A tryptophan on a helix, flanked by hydrophobic and charged side chains, marks the site this nanobody faces on a STAS/SEC14 domain-containing protein from a Gemmatimonadota bacterium. All structures and outcomes here come from computation, not from experiment.

Target: MPFVTIYRPDGVFLGTGSGVITAEQWIEEAKKLYADPRFVEPTRVLWDLRDATFEWPGTSLDAEVEFVRPERTQGRGRVATVVSTDLAFGVGRMFALKASQLEFEARVFREWAPAVEWIEEEF

Starting nanobody: QVQLVESVGGLVQPGDSLRLSCAASGPTDMIIGMAWFRQVPGKEREFVSHISRDGKTNYADSVEGRFTISRDSAKRTVYLQMNTLAPEDTAAYYCAARYLSLKSYRNPELYDSWGQGTLVTVSS

In silico complex, binder last:
């Protein structure tokens, strides 16, 4: 199990991922998050994936964006992902561009503190 | 996961000083603040002191002027210098680290990693 997530008393979902992560594993973890009854807008999700490496099979990022369209939310949300590799950063940047069409914000970071600052900004 | 290890506490006399340390290991760049809390058996953890990542410090009224929190960023270690100790300072002292919630440093519920605690006893 490469993922651990917790729901914090301040309303932030905090996740950690490690090891080799496939697109399928990431999608399945995101589905669990969106199904959590505490996942209500405005949502704040922060992922530490710096110990993870991503094996994307070359299939479309469009499939990833389509599945992450939140069925429960029409509104504000922020997903910050902290990564350490150029591949993961590039994938995160592409996801963020596609996610902007879904009326929530996604950003990728290389450092924890800036990600926290952004996640904690007022909407 | 960040791990925190406190130094050994002690038994001291009123008016004595004692210095506690807390060494952090693991993904320590996740730490945006560190704090000391204390707890007397049967009571809730009480805020003692906090230091933010940028070096700002905060103190509970009961210890301000007597206790000083400081940090050695190179060693990922936080210290609590406790001066003019009194019997009411007797407690288990806990080091804690938080990864989020820059505004809520006094609330123990919002700390993400905790040490196991170290006992400080001030004779009465």

Numbering runs sequentially along each chain, without an antibody scheme. Every mutation is in the binder, and each variant is compared with the working design, the best one so far.

## Variant 1: D112I

Binder Asp112, in CDR3, forms a salt bridge with target Arg8. Per the model, D112I probably lowers affinity sharply. No reliable pose emerges, plausibly because isoleucine cannot pair with the arginine's charge.

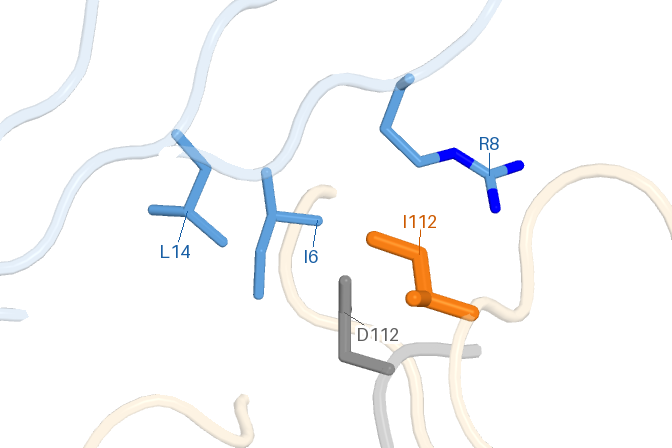
D112I near target Arg8 and Leu14, with the old side chain gray, the new one orange and target residues blue. Throughout, dashed lines are the polar contacts of just the one model drawn; the discussion ignores those that don't recur across predictions.

## Variant 2: M30Q

Met30, in CDR1, lies against target Trp112 and shares a backbone hydrogen bond with it. If M30Q were made, predicted binding would be badly compromised. The nanobody's placement becomes uncertain; glutamine's neutral, polar amide may cover the indole ring poorly.

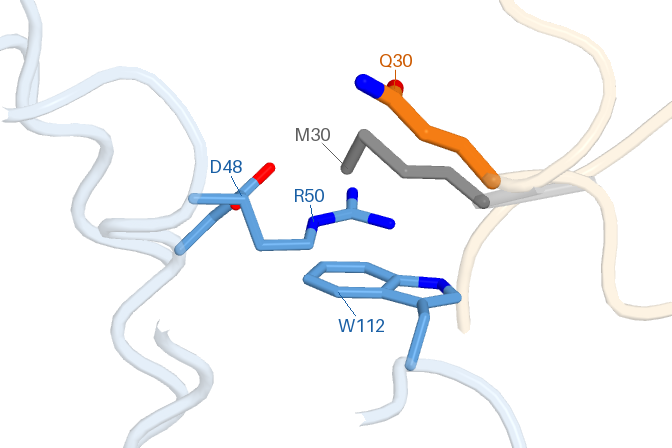
M30Q beside target Asp48, Arg50 and Trp112.

## Variant 3: D29L and E109F

CDR1's Asp29 forms a salt bridge with target Arg50, while CDR3's Glu109 grazes target Pro9. With D29L and E109F, recognition is expected to be much poorer. No convincing complex forms. The lost charge pair is a likely cause, though neither mutation is tested alone.

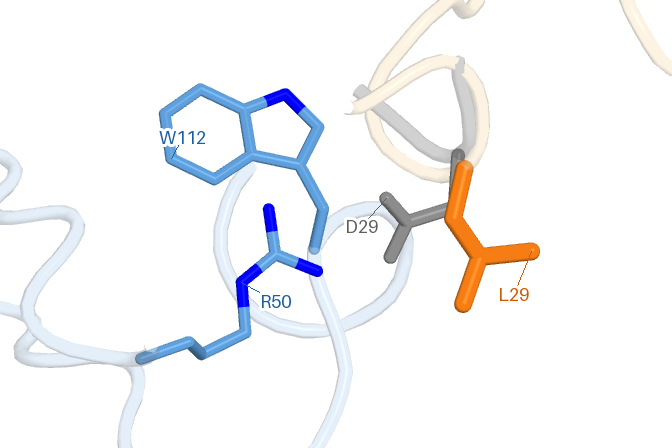
D29L overlaid on the working design's pose, near target Arg50 and Trp112.

## Variant 4: M30I and R98G

Met30 rests on target Trp112, whereas CDR3's Arg98 has no lasting target contact. The model suggests that M30I with R98G greatly lowers affinity. The pose is unresolved: branched isoleucine may lack reach, or glycine may loosen the loop.

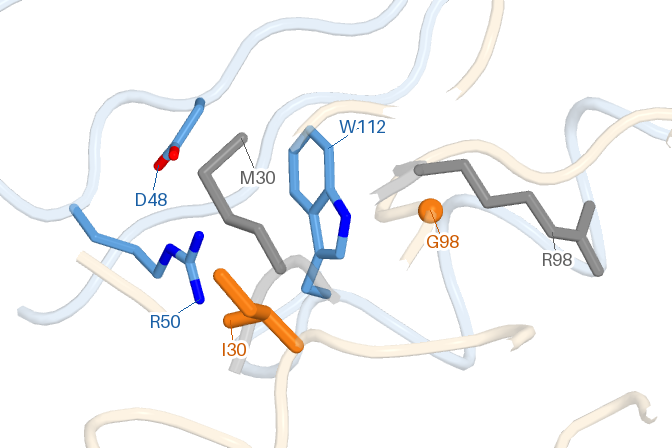
M30I and R98G, with target Asp48, Arg50 and Trp112.

## Variant 5: I32P

Ile32, in CDR1, only brushes target Trp112 and Val116. If I32P were made, modelled binding would suffer severely. No dependable pose remains. Such light contacts hardly explain this, but proline may distort the loop's backbone.

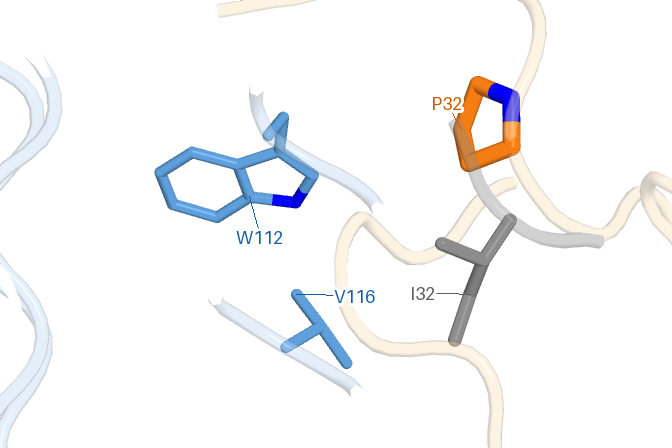
I32P overlaid on the working design's pose, near target Trp112 and Val116.

## Variant 6: R53Y

Arg53, in CDR2, just reaches target Ala113. In the R53Y variant, predicted recognition is better, and this becomes the working design. Tyr53 lies against Ala113 and hydrogen-bonds to target Glu117, while binder Leu102 gains packing against target Val116 and Glu117. A flat ring tipped with a hydroxyl seems to suit this partly polar helix face.

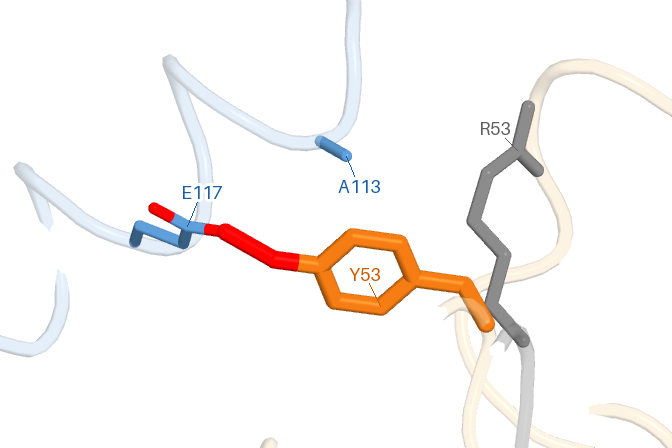
R53Y beside target Ala113 and Glu117.

## Variant 7: K103R

Lys103, in CDR3, skims target Glu120. Per the model, K103R probably causes a large drop in affinity. The nanobody cannot be placed reliably even though the charge is preserved, and the contacts do not reveal why.

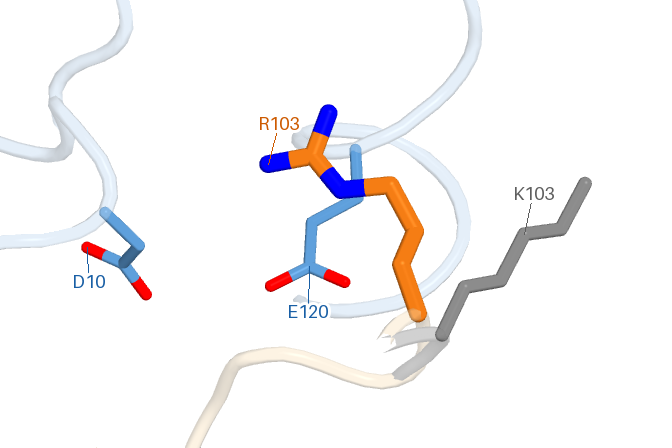
K103R near target Asp10 and Glu120.

## Variant 8: M30R and K103R

Met30 leans on target Trp112, and Lys103 lightly meets target Glu120. If M30R and K103R were made together, predicted binding would improve, so both enter the working design.

Arg30 keeps the packing and backbone bond with Trp112, adding a salt bridge to target Asp48 and a hydrogen bond to target Thr16, despite the like charge of target Arg50 nearby. Arg103 remains peripheral. Since K103R alone fares badly, the gain probably stems from Arg30, whose long stem can mimic methionine while its tip reaches polar partners.

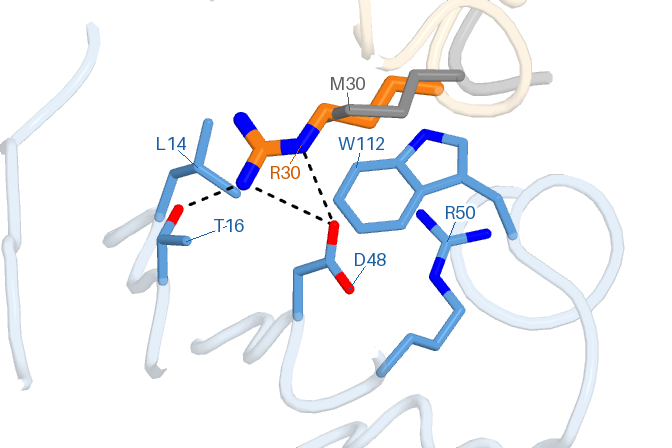
M30R among target Thr16, Asp48, Arg50 and Trp112.

## Variant 9: Y99F and D112H

CDR3's Tyr99 meets target Trp112 through packing and a backbone hydrogen bond; the binder's own Asp112 pairs with target Arg8. With Y99F and D112H, computed recognition is far poorer. No clear pose appears. Phenylalanine keeps the ring, so suspicion falls on mostly neutral histidine replacing the acid, though the effects are not separated.

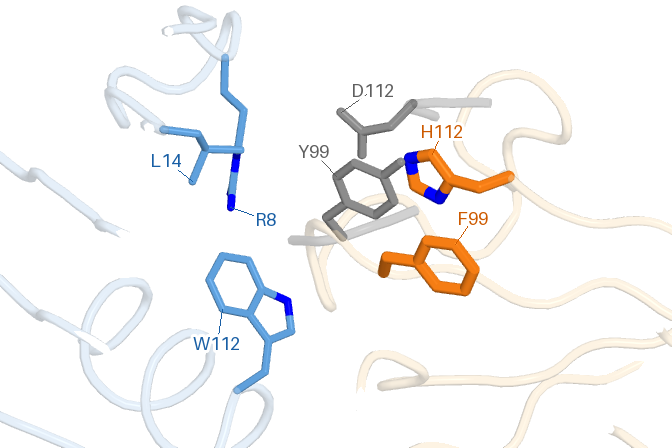
Y99F and D112H, with target Arg8, Leu14 and Trp112.

## Variant 10: L100H and L102Y

In CDR3, Leu100 nestles among target Arg8, Val12, Leu14, Leu46 and Val116. Leu102 lies along target Val116, Glu117 and Glu120, with a backbone bond to the last. According to the model, L100H with L102Y probably cuts affinity steeply. The complex is poorly defined: histidine may be too polar for the greasy pocket, or tyrosine too bulky beside the helix.

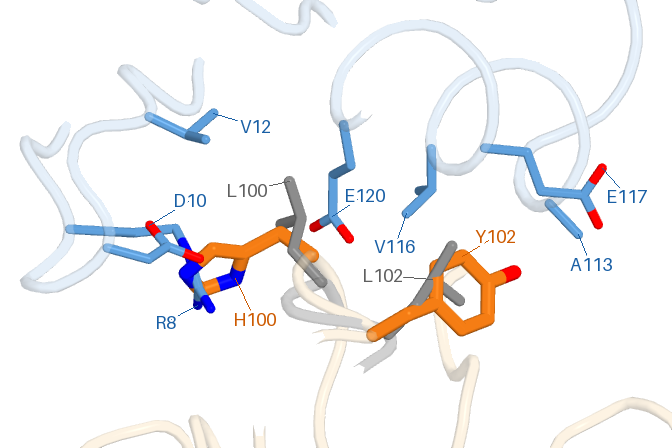
L100H and L102Y overlaid on the working design's pose, near target Val12, Val116 and Glu120.

## Variant 11: Y99I and L110Y

Tyr99 adjoins target Trp112, and CDR3's Leu110 covers target loop residues Pro9 and Asp10. If Y99I and L110Y were made, binding would be expected to weaken greatly. No trustworthy pose results, perhaps from losing a ring beside the tryptophan or crowding the loop.

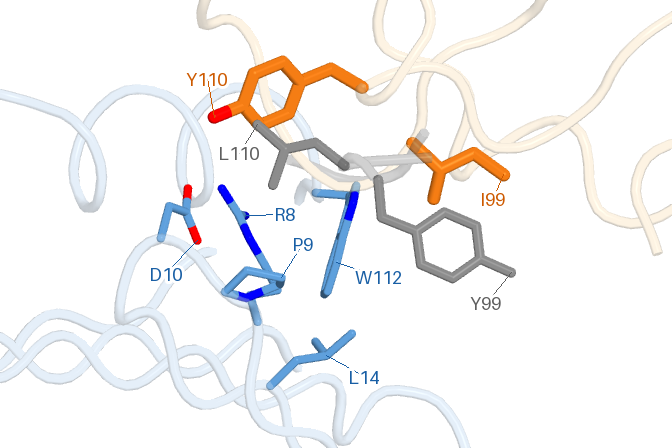
Y99I and L110Y, with target Pro9, Asp10 and Trp112.

## Variant 12: Y53L and S101R

Tyr53 engages target Ala113 and Glu117. CDR3's Ser101 hydrogen-bonds to target Arg8 and Asp10 and has a backbone bond to target Glu120. With Y53L and S101R, predicted recognition is much poorer.

Leu53 makes no stable contact, and Arg101 keeps only the backbone bond. Binder Ile32 and Leu102 lose their packing against target Val116, as does Leu100 against target Leu14. Losing the tyrosine, adding a bulky arginine, or both may unseat the loops.

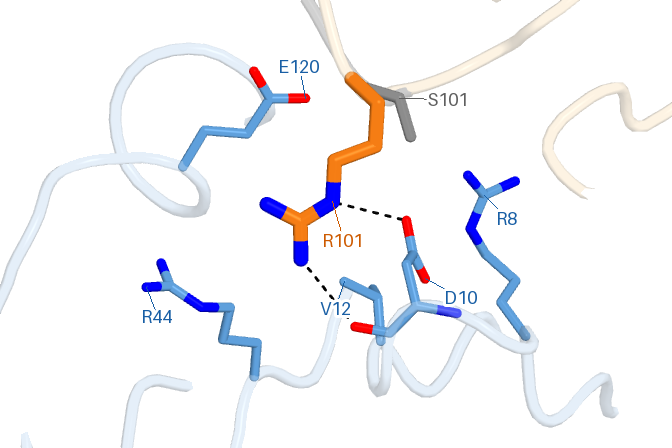
S101R among target Arg8, Asp10, Arg44 and Glu120.

## Variant 13: Y53R and Y99F

Tyr53 meets target Ala113 and Glu117, and Tyr99 meets target Trp112. Per the model, Y53R with Y99F probably lowers affinity. Phe99 retains the tyrosine's contacts. Arg53 rests on Ala113 without the Glu117 hydrogen bond, and binder Leu102 slips off target Val116, suggesting that position 53 is responsible.

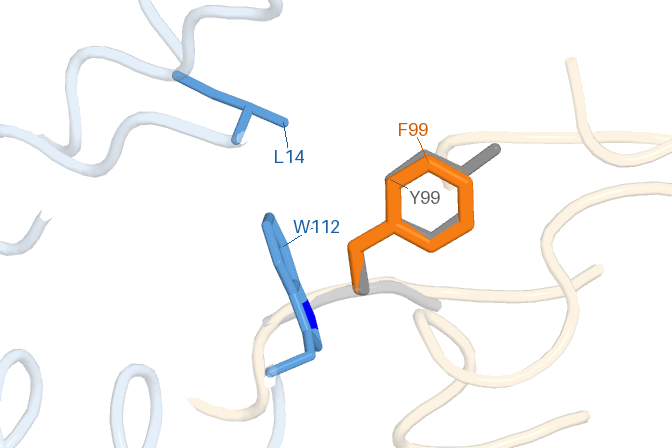
Y99F beside target Leu14 and Trp112.

## Variant 14: Y53R and D54G

Tyr53 sits against target Ala113 and bonds to Glu117, while its CDR2 neighbour Asp54 has no persistent target partner. If Y53R and D54G were made, modelled binding would be heavily compromised. The pose becomes uncertain; glycine's flexibility may compound the loss of the tyrosine.

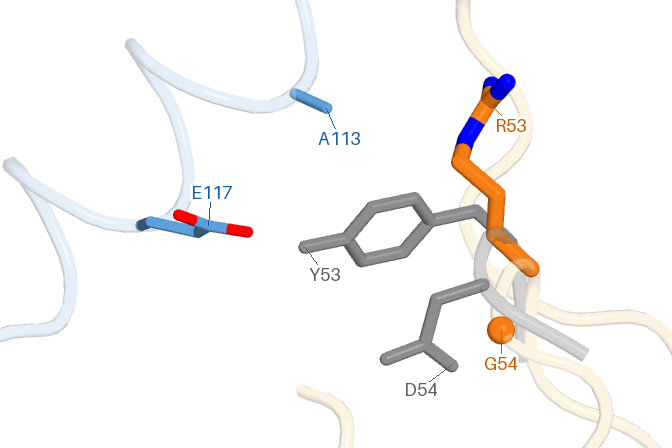
Y53R and D54G, with target Ala113 and Glu117.

## Variant 15: D29F and L110Y

Asp29 pairs with target Arg50, and Leu110 covers target Pro9 and Asp10. With D29F and L110Y, recognition is predicted to be far poorer. No credible arrangement emerges. The missing salt bridge or the added bulk could each be to blame.

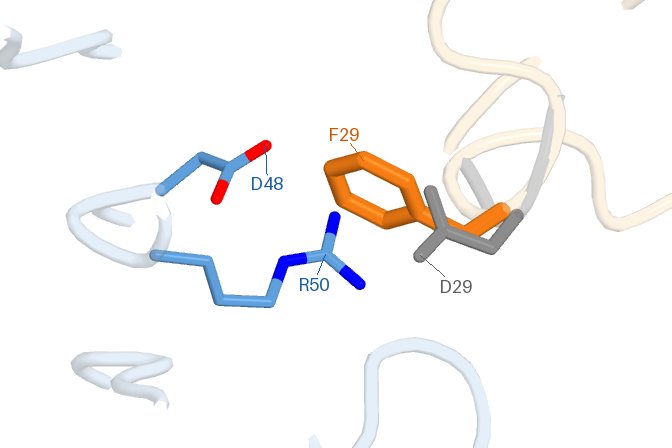
D29F overlaid on the working design's pose, near target Asp48 and Arg50.

## Variant 16: R98K and S101A

Arg98 has no consistent target contact, while Ser101 bonds to target Arg8, Asp10 and Glu120. Per the model, R98K with S101A probably boosts affinity, and both are kept.

Lys98 also lacks a stable target partner, Ala101 retains only the backbone bond to Glu120, and binder Leu102 stops packing against that glutamate. These contacts do not explain the gain, but the serine's hydroxyl appears dispensable.

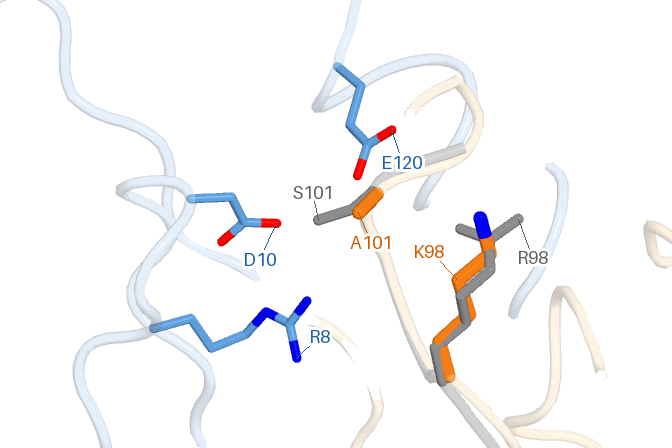
S101A and R98K, with target Arg8, Asp10 and Glu120.

## The resulting design

The best design carries M30R, R53Y, R98K, S101A and K103R. It is predicted to bind far better than the starting nanobody, with moderate confidence in its modelled interface.

Final nanobody: QVQLVESVGGLVQPGDSLRLSCAASGPTDRIIGMAWFRQVPGKEREFVSHISYDGKTNYADSVEGRFTISRDSAKRTVYLQMNTLAPEDTAAYYCAAKYLALRSYRNPELYDSWGQGTLVTVSS

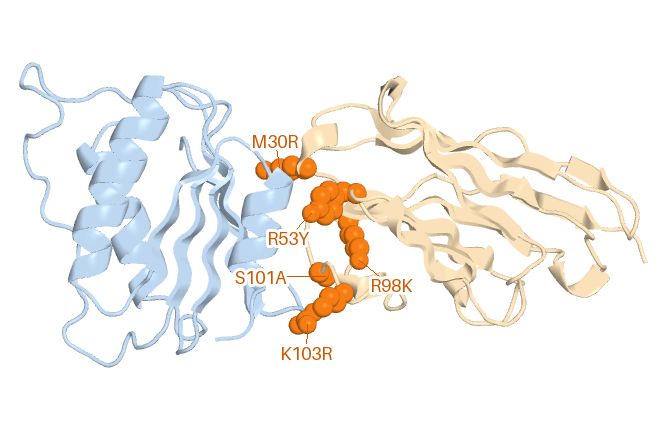
The whole final complex, with the target pale blue, the binder pale orange and the mutated side chains as orange spheres.

## What this target wants

The predictions favor a hydrophobic centre: binder Leu100 in the pocket around target Val12, Leu14 and Leu46, Tyr99 against target Trp112, and Ile32 and Leu102 along the helix at target Val116. Binder Leu110 covers the target's Pro9 and Asp10.

Around that centre, they favor matched charges, with binder Asp29 and Asp112 facing target Arg50 and Arg8. They also reward side chains that both pack and bond: Arg30 spanning target Trp112 and Asp48, and Tyr53 spanning target Ala113 and Glu117. A small residue suffices at binder position 101, where the bond to target Glu120 uses the backbone.

The changes to avoid are removing either paired acid, replacing Tyr53, or introducing glutamine at binder position 30 or proline at 32. Bulkier residues at 100 to 102 or 110 also look unfavorable. Many of these warnings come from paired mutations, so the blame on any one position is tentative.